Scientist: What surface does this antibody Fv cover on its target, the molybdopterin synthase sulfur carrier subunit from Bacteroidota? Here are the sequences.

Target: MNIKILLFGVTRDMIGESTLDIQVSEGQNVGEMLEDLKTRFPELSKLRSLLVAVNDEYAEEGKVLNQSDEIALIPPVSGG

Starting design: VH: QVQLKQSGPGLVQPGGSLSITCTVSGFSLTSKNVHWVRQSPGKGLEWLGVIWWNGDTDYNTPFTSRLSINKDNSKSQVFFKMNSLQSNDTAIYYCARAAQYYFQPLNYWGQGTLVTVSA VL: DIQMTQSPVILSVSPGERVSFSCRASQSVSDFLHWYQQRTNGSPRLLIKYESALESGIPSRFSGSGSGTDFTLSINSVESEDIADYYCQQSYSLPYTFGAGTKLELK

A model of the two together, with the target as the first chain:
Amino acid sequence: MNIKILLFGVTRDMIGESTLDIQVSEGQNVGEMLEDLKTRFPELSKLRSLLVAVNDEYAEEGKVLNQSDEIALIPPVSGG
Amino acid sequence: QVQLKQSGPGLVQPGGSLSITCTVSGFSLTSKNVHWVRQSPGKGLEWLGVIWWNGDTDYNTPFTSRLSINKDNSKSQVFFKMNSLQSNDTAIYYCARAAQYYFQPLNYWGQGTLVTVSA
Amino acid sequence: DIQMTQSPVILSVSPGERVSFSCRASQSVSDFLHWYQQRTNGSPRLLIKYESALESGIPSRFSGSGSGTDFTLSINSVESEDIADYYCQQSYSLPYTFGAGTKLELK
């Protein structure tokens, strides 16, 4: 299935796009998606942390992705 | 369905206090942030403060001495209190939701509460 | 505080015309610039987030562009329901600040 990821701030700068379309397997979770992204964009591994928001809230690595989900990459905040 | 519903309009005497309750539904106050914004003819849209998902607050500098924002997560209520109102505090006051993180826009708004401070 | 300056104050258009709204920040806000619509007697409604990302449920005739300090909201074919006030807002730093708005009206 094809999903769209919102990028802003430093993640938009690192990837060079405001949105990214990626292909994910049925049943793939947030953690697996992040590992695929870090493989494709190694610069993301330089971030102190990188969180995922699904439908406006932080998502655990085990959350299964759905085609209707709104997904964003959340870079670290200072002082965190 | 996400909703923010505000307590009704207020008439306040100069020097008086304003209290607005924002009751939310369709989301948890532990996973989203609630901001307060007012709108007046003189200053347009003006950000007043925020209560974050974890209960921390930030206030716009001119209001720090007279504004208090609190919440009750179990009742899905956010409480806005402002003291020492003057005529230039006459405005429509809004509560608005942002996603669980910093630097987020205000994606759902309450209906607004008209507050009039008599001269 | 970061000042947001919108121009023009009023846009008068006919249905079907393309229209653009300008917003300028007093310092860079990166892509943390958002656009809101407010109809008469309504609350603000988020249209565009992060400079160019369309909020869910917003018609595709709305688009955003720009970066840093200069931003544009566009409607490629104005409809009567688009008659409203439009505001830009930065979330780069607290306090959040808004522009003074641009009124879109029919000729």

Colleague: VH covers the target's acidic Asp56 and Glu57 and nonpolar Tyr58 and Ile74, while VL covers its Leu6, Phe8, Gly9 and Arg12. Numbering is sequential along each chain. Structures and outcomes alike come from computer predictions, with nothing measured. Each round is compared with the parent, the best design so far.

Scientist: Take VL S52D. The serine only grazes the target's Arg12 and Ser18. What happens?

Colleague: Predicted affinity is essentially unchanged, so the parent stays. The aspartate forms a salt bridge with Arg12 and a hydrogen bond to Ser18. VL Asp31 and Glu51 already pair with that arginine, so another acid may add little.

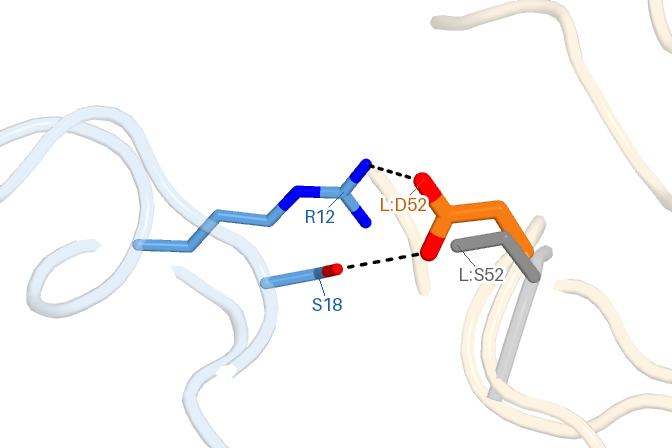
VL S52D beside target Arg12 and Ser18, with old side chains gray, new ones orange and target residues blue in the close-ups. Here and below, any dashes link polar atoms that lie close in one sampled model; the text counts only contacts that most of the models share.

Scientist: And VL D31E+Y50F? Asp31 touches the target's Phe8, pairs with Arg12 and hydrogen-bonds to the Gly9 backbone. Tyr50 rests on target Leu6 and Phe8.

Colleague: Computed binding goes down, and we keep the parent. No reliable bound structure emerges. A longer acid might misplace its charge, or the tyrosine hydroxyl might matter, but the pair cannot separate these ideas.

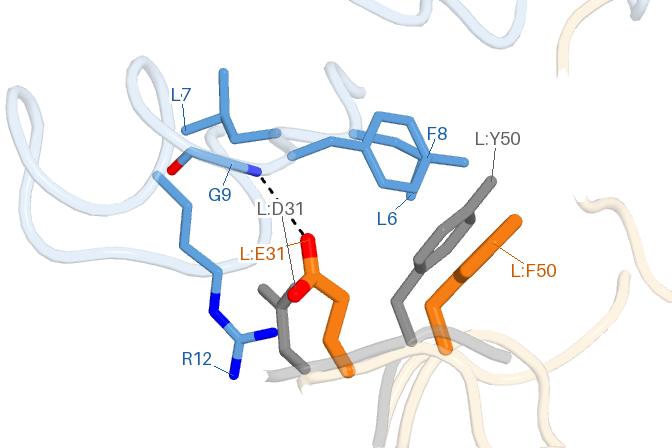
VL D31E+Y50F with target Leu6, Phe8, Gly9 and Arg12.

Scientist: What about VH N107D+VL Y50A? The asparagine hydrogen-bonds to target Asp56, and the tyrosine covers target Leu6 and Phe8.

Colleague: The pair is predicted to impair binding and is dropped. The binder's placement becomes uncertain. Setting an acid against Asp56 and removing an aromatic ring from a nonpolar patch are both plausible costs.

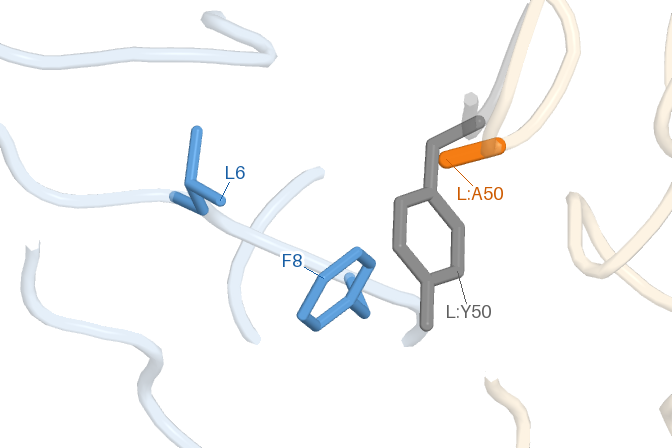
VL Y50A with target Leu6 and Phe8.

Scientist: VL K49I alters a framework lysine that just brushes the target's Leu6 and Glu70. Does it matter?

Colleague: Predicted affinity decreases, so lysine stays. There is no dependable complex to inspect, and such light contacts don't explain the loss. Perhaps isoleucine, branched close to the backbone, fits poorly here.

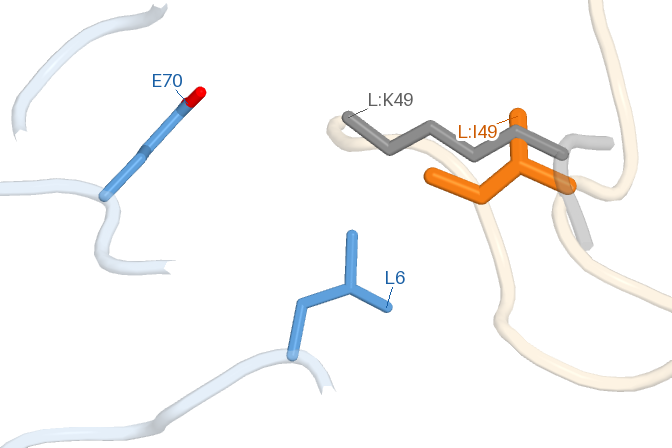
VL K49I with target Leu6 and Glu70.

Scientist: In VH K32Y, the lysine lies against target Asp56 and forms a salt bridge with Glu57. How does tyrosine fare?

Colleague: It is predicted to be harmless, without displacing the parent. Tyrosine touches and hydrogen-bonds to Asp56, and VH Tyr101 gains nearby contacts. These may offset losing the salt bridge and the hydrogen bond from VH Asn107.

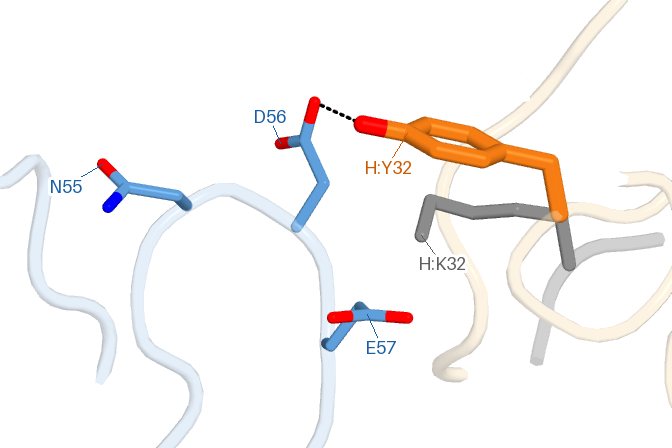
VH K32Y with target Asn55, Asp56 and Glu57.

Scientist: Consider VH Y101F+VL F32Y. The VH tyrosine sits on target Tyr58 and Ile74, and the VL phenylalanine on target Phe8 and Gly9.

Colleague: Predicted affinity increases, making this the parent. VH Phe101 keeps both contacts and adds target Ala53 and Glu57, while VL Tyr32 stays on Phe8. A ring without a hydroxyl may settle better by Ala53 and Ile74, though this round credits neither swap alone.

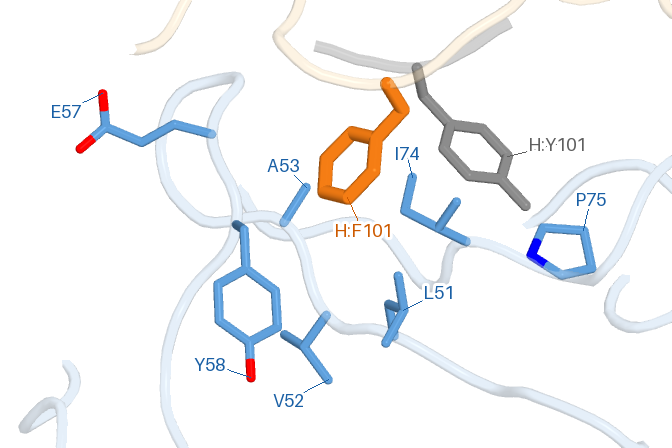
VH Y101F with target Ala53, Glu57, Tyr58 and Ile74.

Scientist: What does VL E51D+A53V do? The glutamate pairs with target Arg12, and the alanine hardly reaches target Leu6.

Colleague: Computed binding goes up, and both swaps carry forward. The shorter acid keeps the salt bridge, and valine nestles against Leu6, although VL Lys49 loses that contact. Better filling of the nonpolar edge could explain the gain, but the acid may contribute too.

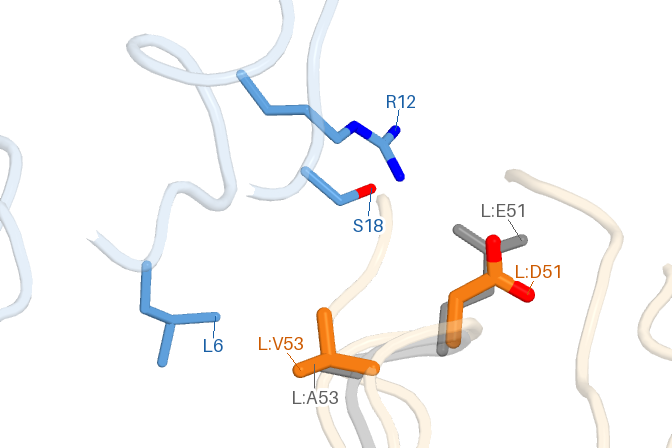
VL E51D+A53V with target Leu6, Arg12 and Ser18.

Scientist: VH F101Y restores the hydroxyl to the ring touching target Ala53, Glu57, Tyr58 and Ile74. What follows?

Colleague: That is computed to be unfavorable, so phenylalanine remains. Tyrosine makes much the same contacts, trading Glu57 for Asp56. This isolates the preference for phenylalanine, possibly because a hydroxyl is costly to bury on a largely nonpolar surface.

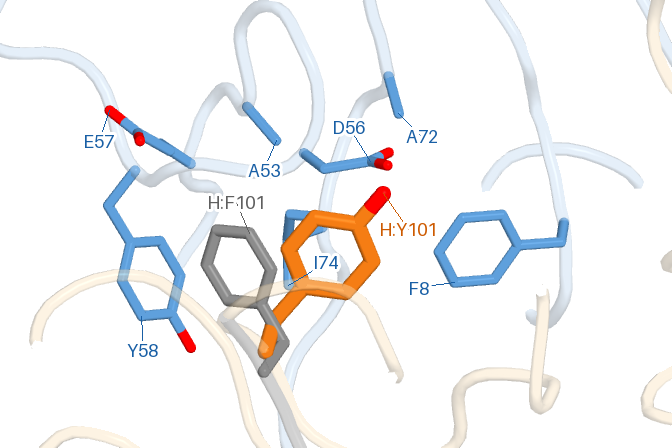
VH F101Y with target Ala53, Asp56, Glu57, Tyr58 and Ile74.

Scientist: How about VH A98G+F103I? The alanine has no lasting target contact, while the phenylalanine meets target Val77 and Gly80.

Colleague: Together they are predicted to be harmful, and the parent stands. Glycine makes no lasting contact either. Isoleucine keeps Val77 and exchanges Gly80 for Phe8. Losing the broad ring might hurt, as might a change in loop shape.

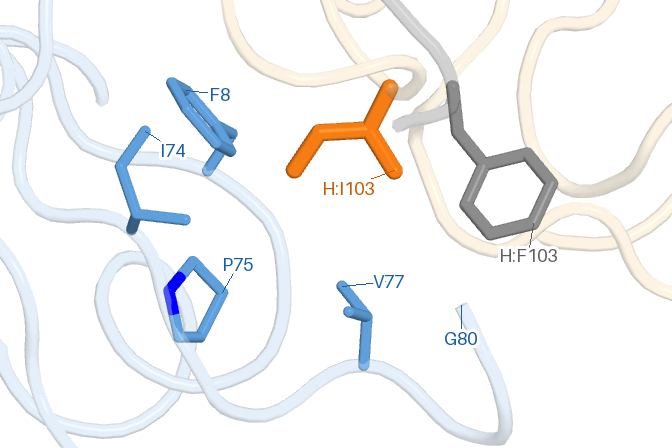
VH F103I with target Phe8, Val77 and Gly80.

Scientist: Now VL S30R+Y32R. The serine skims target Gly9, and the tyrosine lies against target Phe8 and Gly9.

Colleague: Predicted affinity decreases sharply, and the pair is discarded. No convincing binding arrangement remains. The swaps remove a ring from Phe8 and add positive charge to the loop facing target Arg12, and either could be responsible.

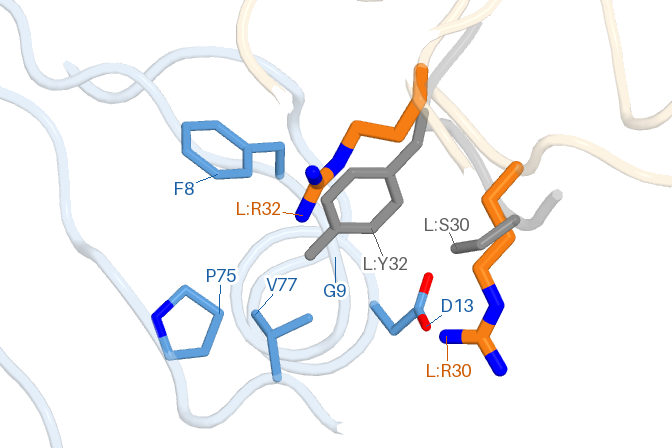
VL S30R+Y32R with target Phe8, Gly9 and Asp13.

Scientist: And VL D31N+Y50E? Asp31 holds the target's Arg12, Phe8 and Gly9 backbone, while Tyr50 covers its Leu6 and Phe8.

Colleague: Computed binding goes down a long way, so neither is kept. The complex is too uncertain to read. Asparagine cannot form the salt bridge, and glutamate would bring charge to a greasy patch, so both are suspects.

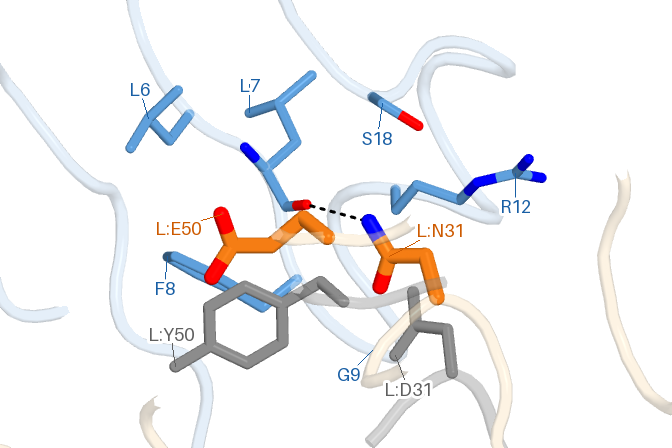
VL D31N+Y50E with target Leu6, Phe8, Gly9 and Arg12.

Scientist: VH W53Y+P105E changes residues with no consistent target contact in the parent. What is the effect?

Colleague: It is predicted to impair binding severely, leaving the parent in place. No trustworthy complex appears, and direct contacts offer no explanation. The tryptophan or proline may support the shape of the binding loops.

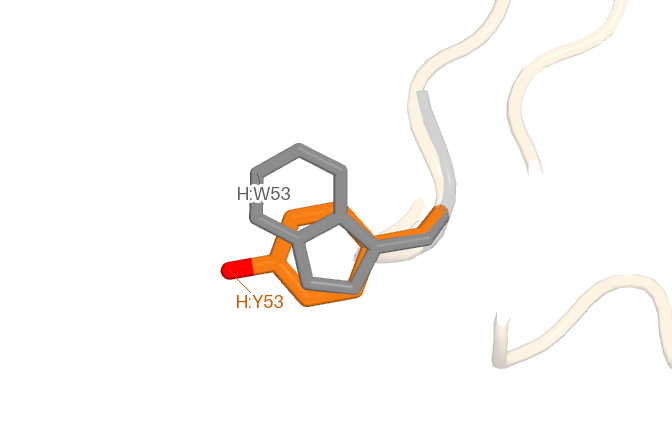
VH W53Y laid onto the parent's pose, with no target residue close enough to draw.

Scientist: In VL D51S+S52D, Asp51 starts out paired with target Arg12, and Ser52 hydrogen-bonded to target Ser18. What does exchanging them do?

Colleague: The exchange is computed to be favorable and becomes the parent. Asp52 engages both Arg12 and Ser18, while Ser51 only brushes the arginine. Since S52D was neutral beside VL Glu51, moving the acid may work better than adding one, though the parents also differ elsewhere.

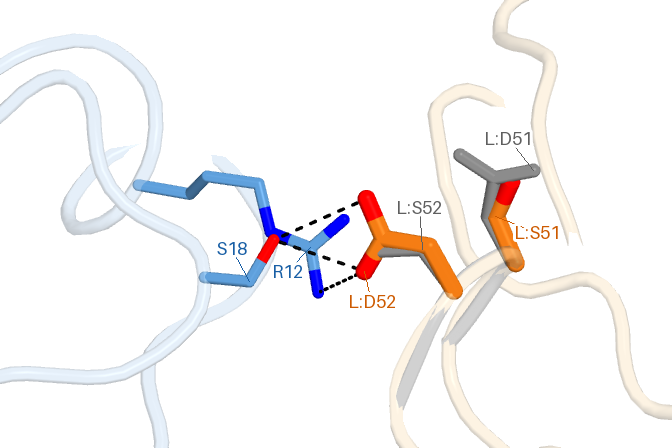
VL D51S+S52D with target Arg12 and Ser18.

Scientist: What about VH A98G alone? That alanine still makes no regular contact with the target.

Colleague: It is predicted to be helpful, and it carries forward. Glycine stays out of contact, but VH Gln100 regains target Tyr58, and VH Phe101 trades target Leu51 and Glu57 for Phe8 and Asp56. A more flexible backbone may let the loop reseat. This points to F103I as the earlier liability, although the parent has since changed.

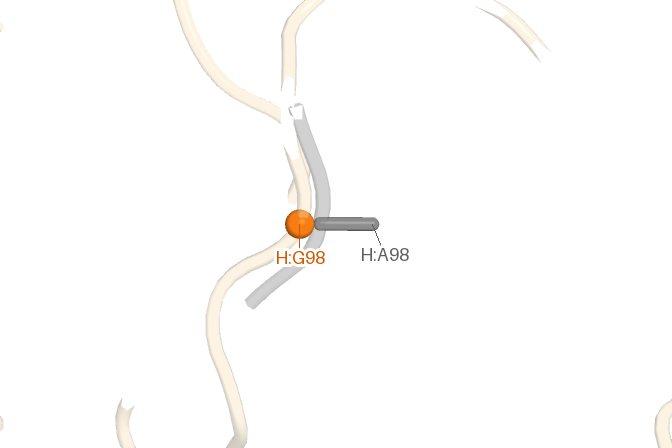
VH A98G, with no target residue close enough to draw.

Scientist: Take VH F103Y+VL K49L. The phenylalanine touches target Val77, and the lysine now forms a salt bridge with target Glu70.

Colleague: Computed binding holds about level, so the parent is retained. Tyrosine keeps Val77 and hydrogen-bonds to the target's Ser78 backbone. Leucine loses the salt bridge and only grazes target Leu6. The effects may cancel, or both may be small.

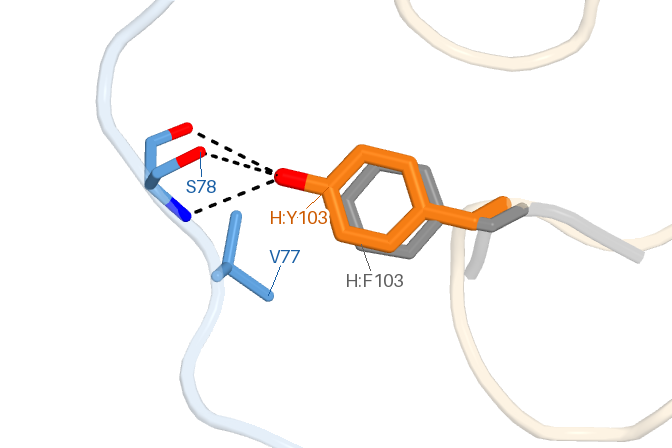
VH F103Y with target Val77 and Ser78.

Scientist: Which design comes out best overall?

Colleague: The one carrying VH A98G+Y101F and VL F32Y+E51S+S52D+A53V. Its predicted affinity is far above the start's, and its interface is modelled with confidence.

Final design: VH: QVQLKQSGPGLVQPGGSLSITCTVSGFSLTSKNVHWVRQSPGKGLEWLGVIWWNGDTDYNTPFTSRLSINKDNSKSQVFFKMNSLQSNDTAIYYCARGAQFYFQPLNYWGQGTLVTVSA VL: DIQMTQSPVILSVSPGERVSFSCRASQSVSDYLHWYQQRTNGSPRLLIKYSDVLESGIPSRFSGSGSGTDFTLSINSVESEDIADYYCQQSYSLPYTFGAGTKLELK

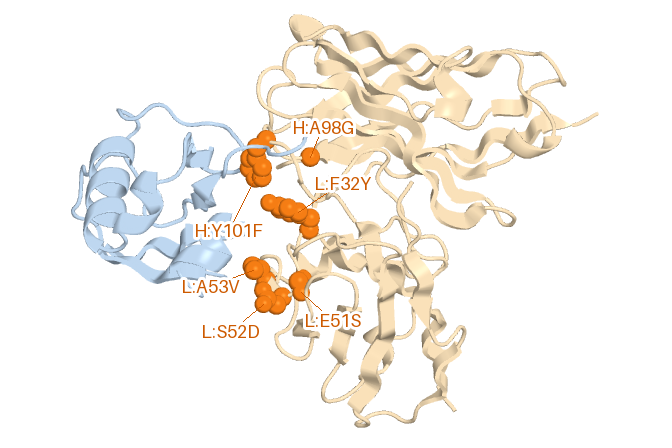
The whole final complex, with the target pale blue, the binder pale orange and side chains that differ from the start as orange spheres.

Scientist: So what does this target want from a binder?

Colleague: The predictions favor positive and hydrogen-bonding partners for its Asp56 and Glu57, supplied by VH Ser31, Lys32, Arg97 and Asn107 and the Gln100 backbone, though tyrosine is tolerated at VH 32. Its Arg12 suits aspartates at VL 31 and 52, with no acid needed at VL 51.

For the nonpolar surface, they favor phenylalanine at VH 101 over target Ala53, Tyr58 and Ile74, with glycine at VH 98 in the same loop. They also favor an aromatic ring at VH 103 by target Val77, and VL Tyr32, Tyr50 and Val53 across target Phe8 and Leu6.

They disfavor tyrosine at VH 101 and isoleucine at VL 49, where lysine can reach target Glu70. On the weaker evidence of paired swaps, they also argue against replacing VL Asp31 or Tyr50, adding arginines near target Arg12, putting an acid beside target Asp56, or disturbing VH Trp53 and Pro105.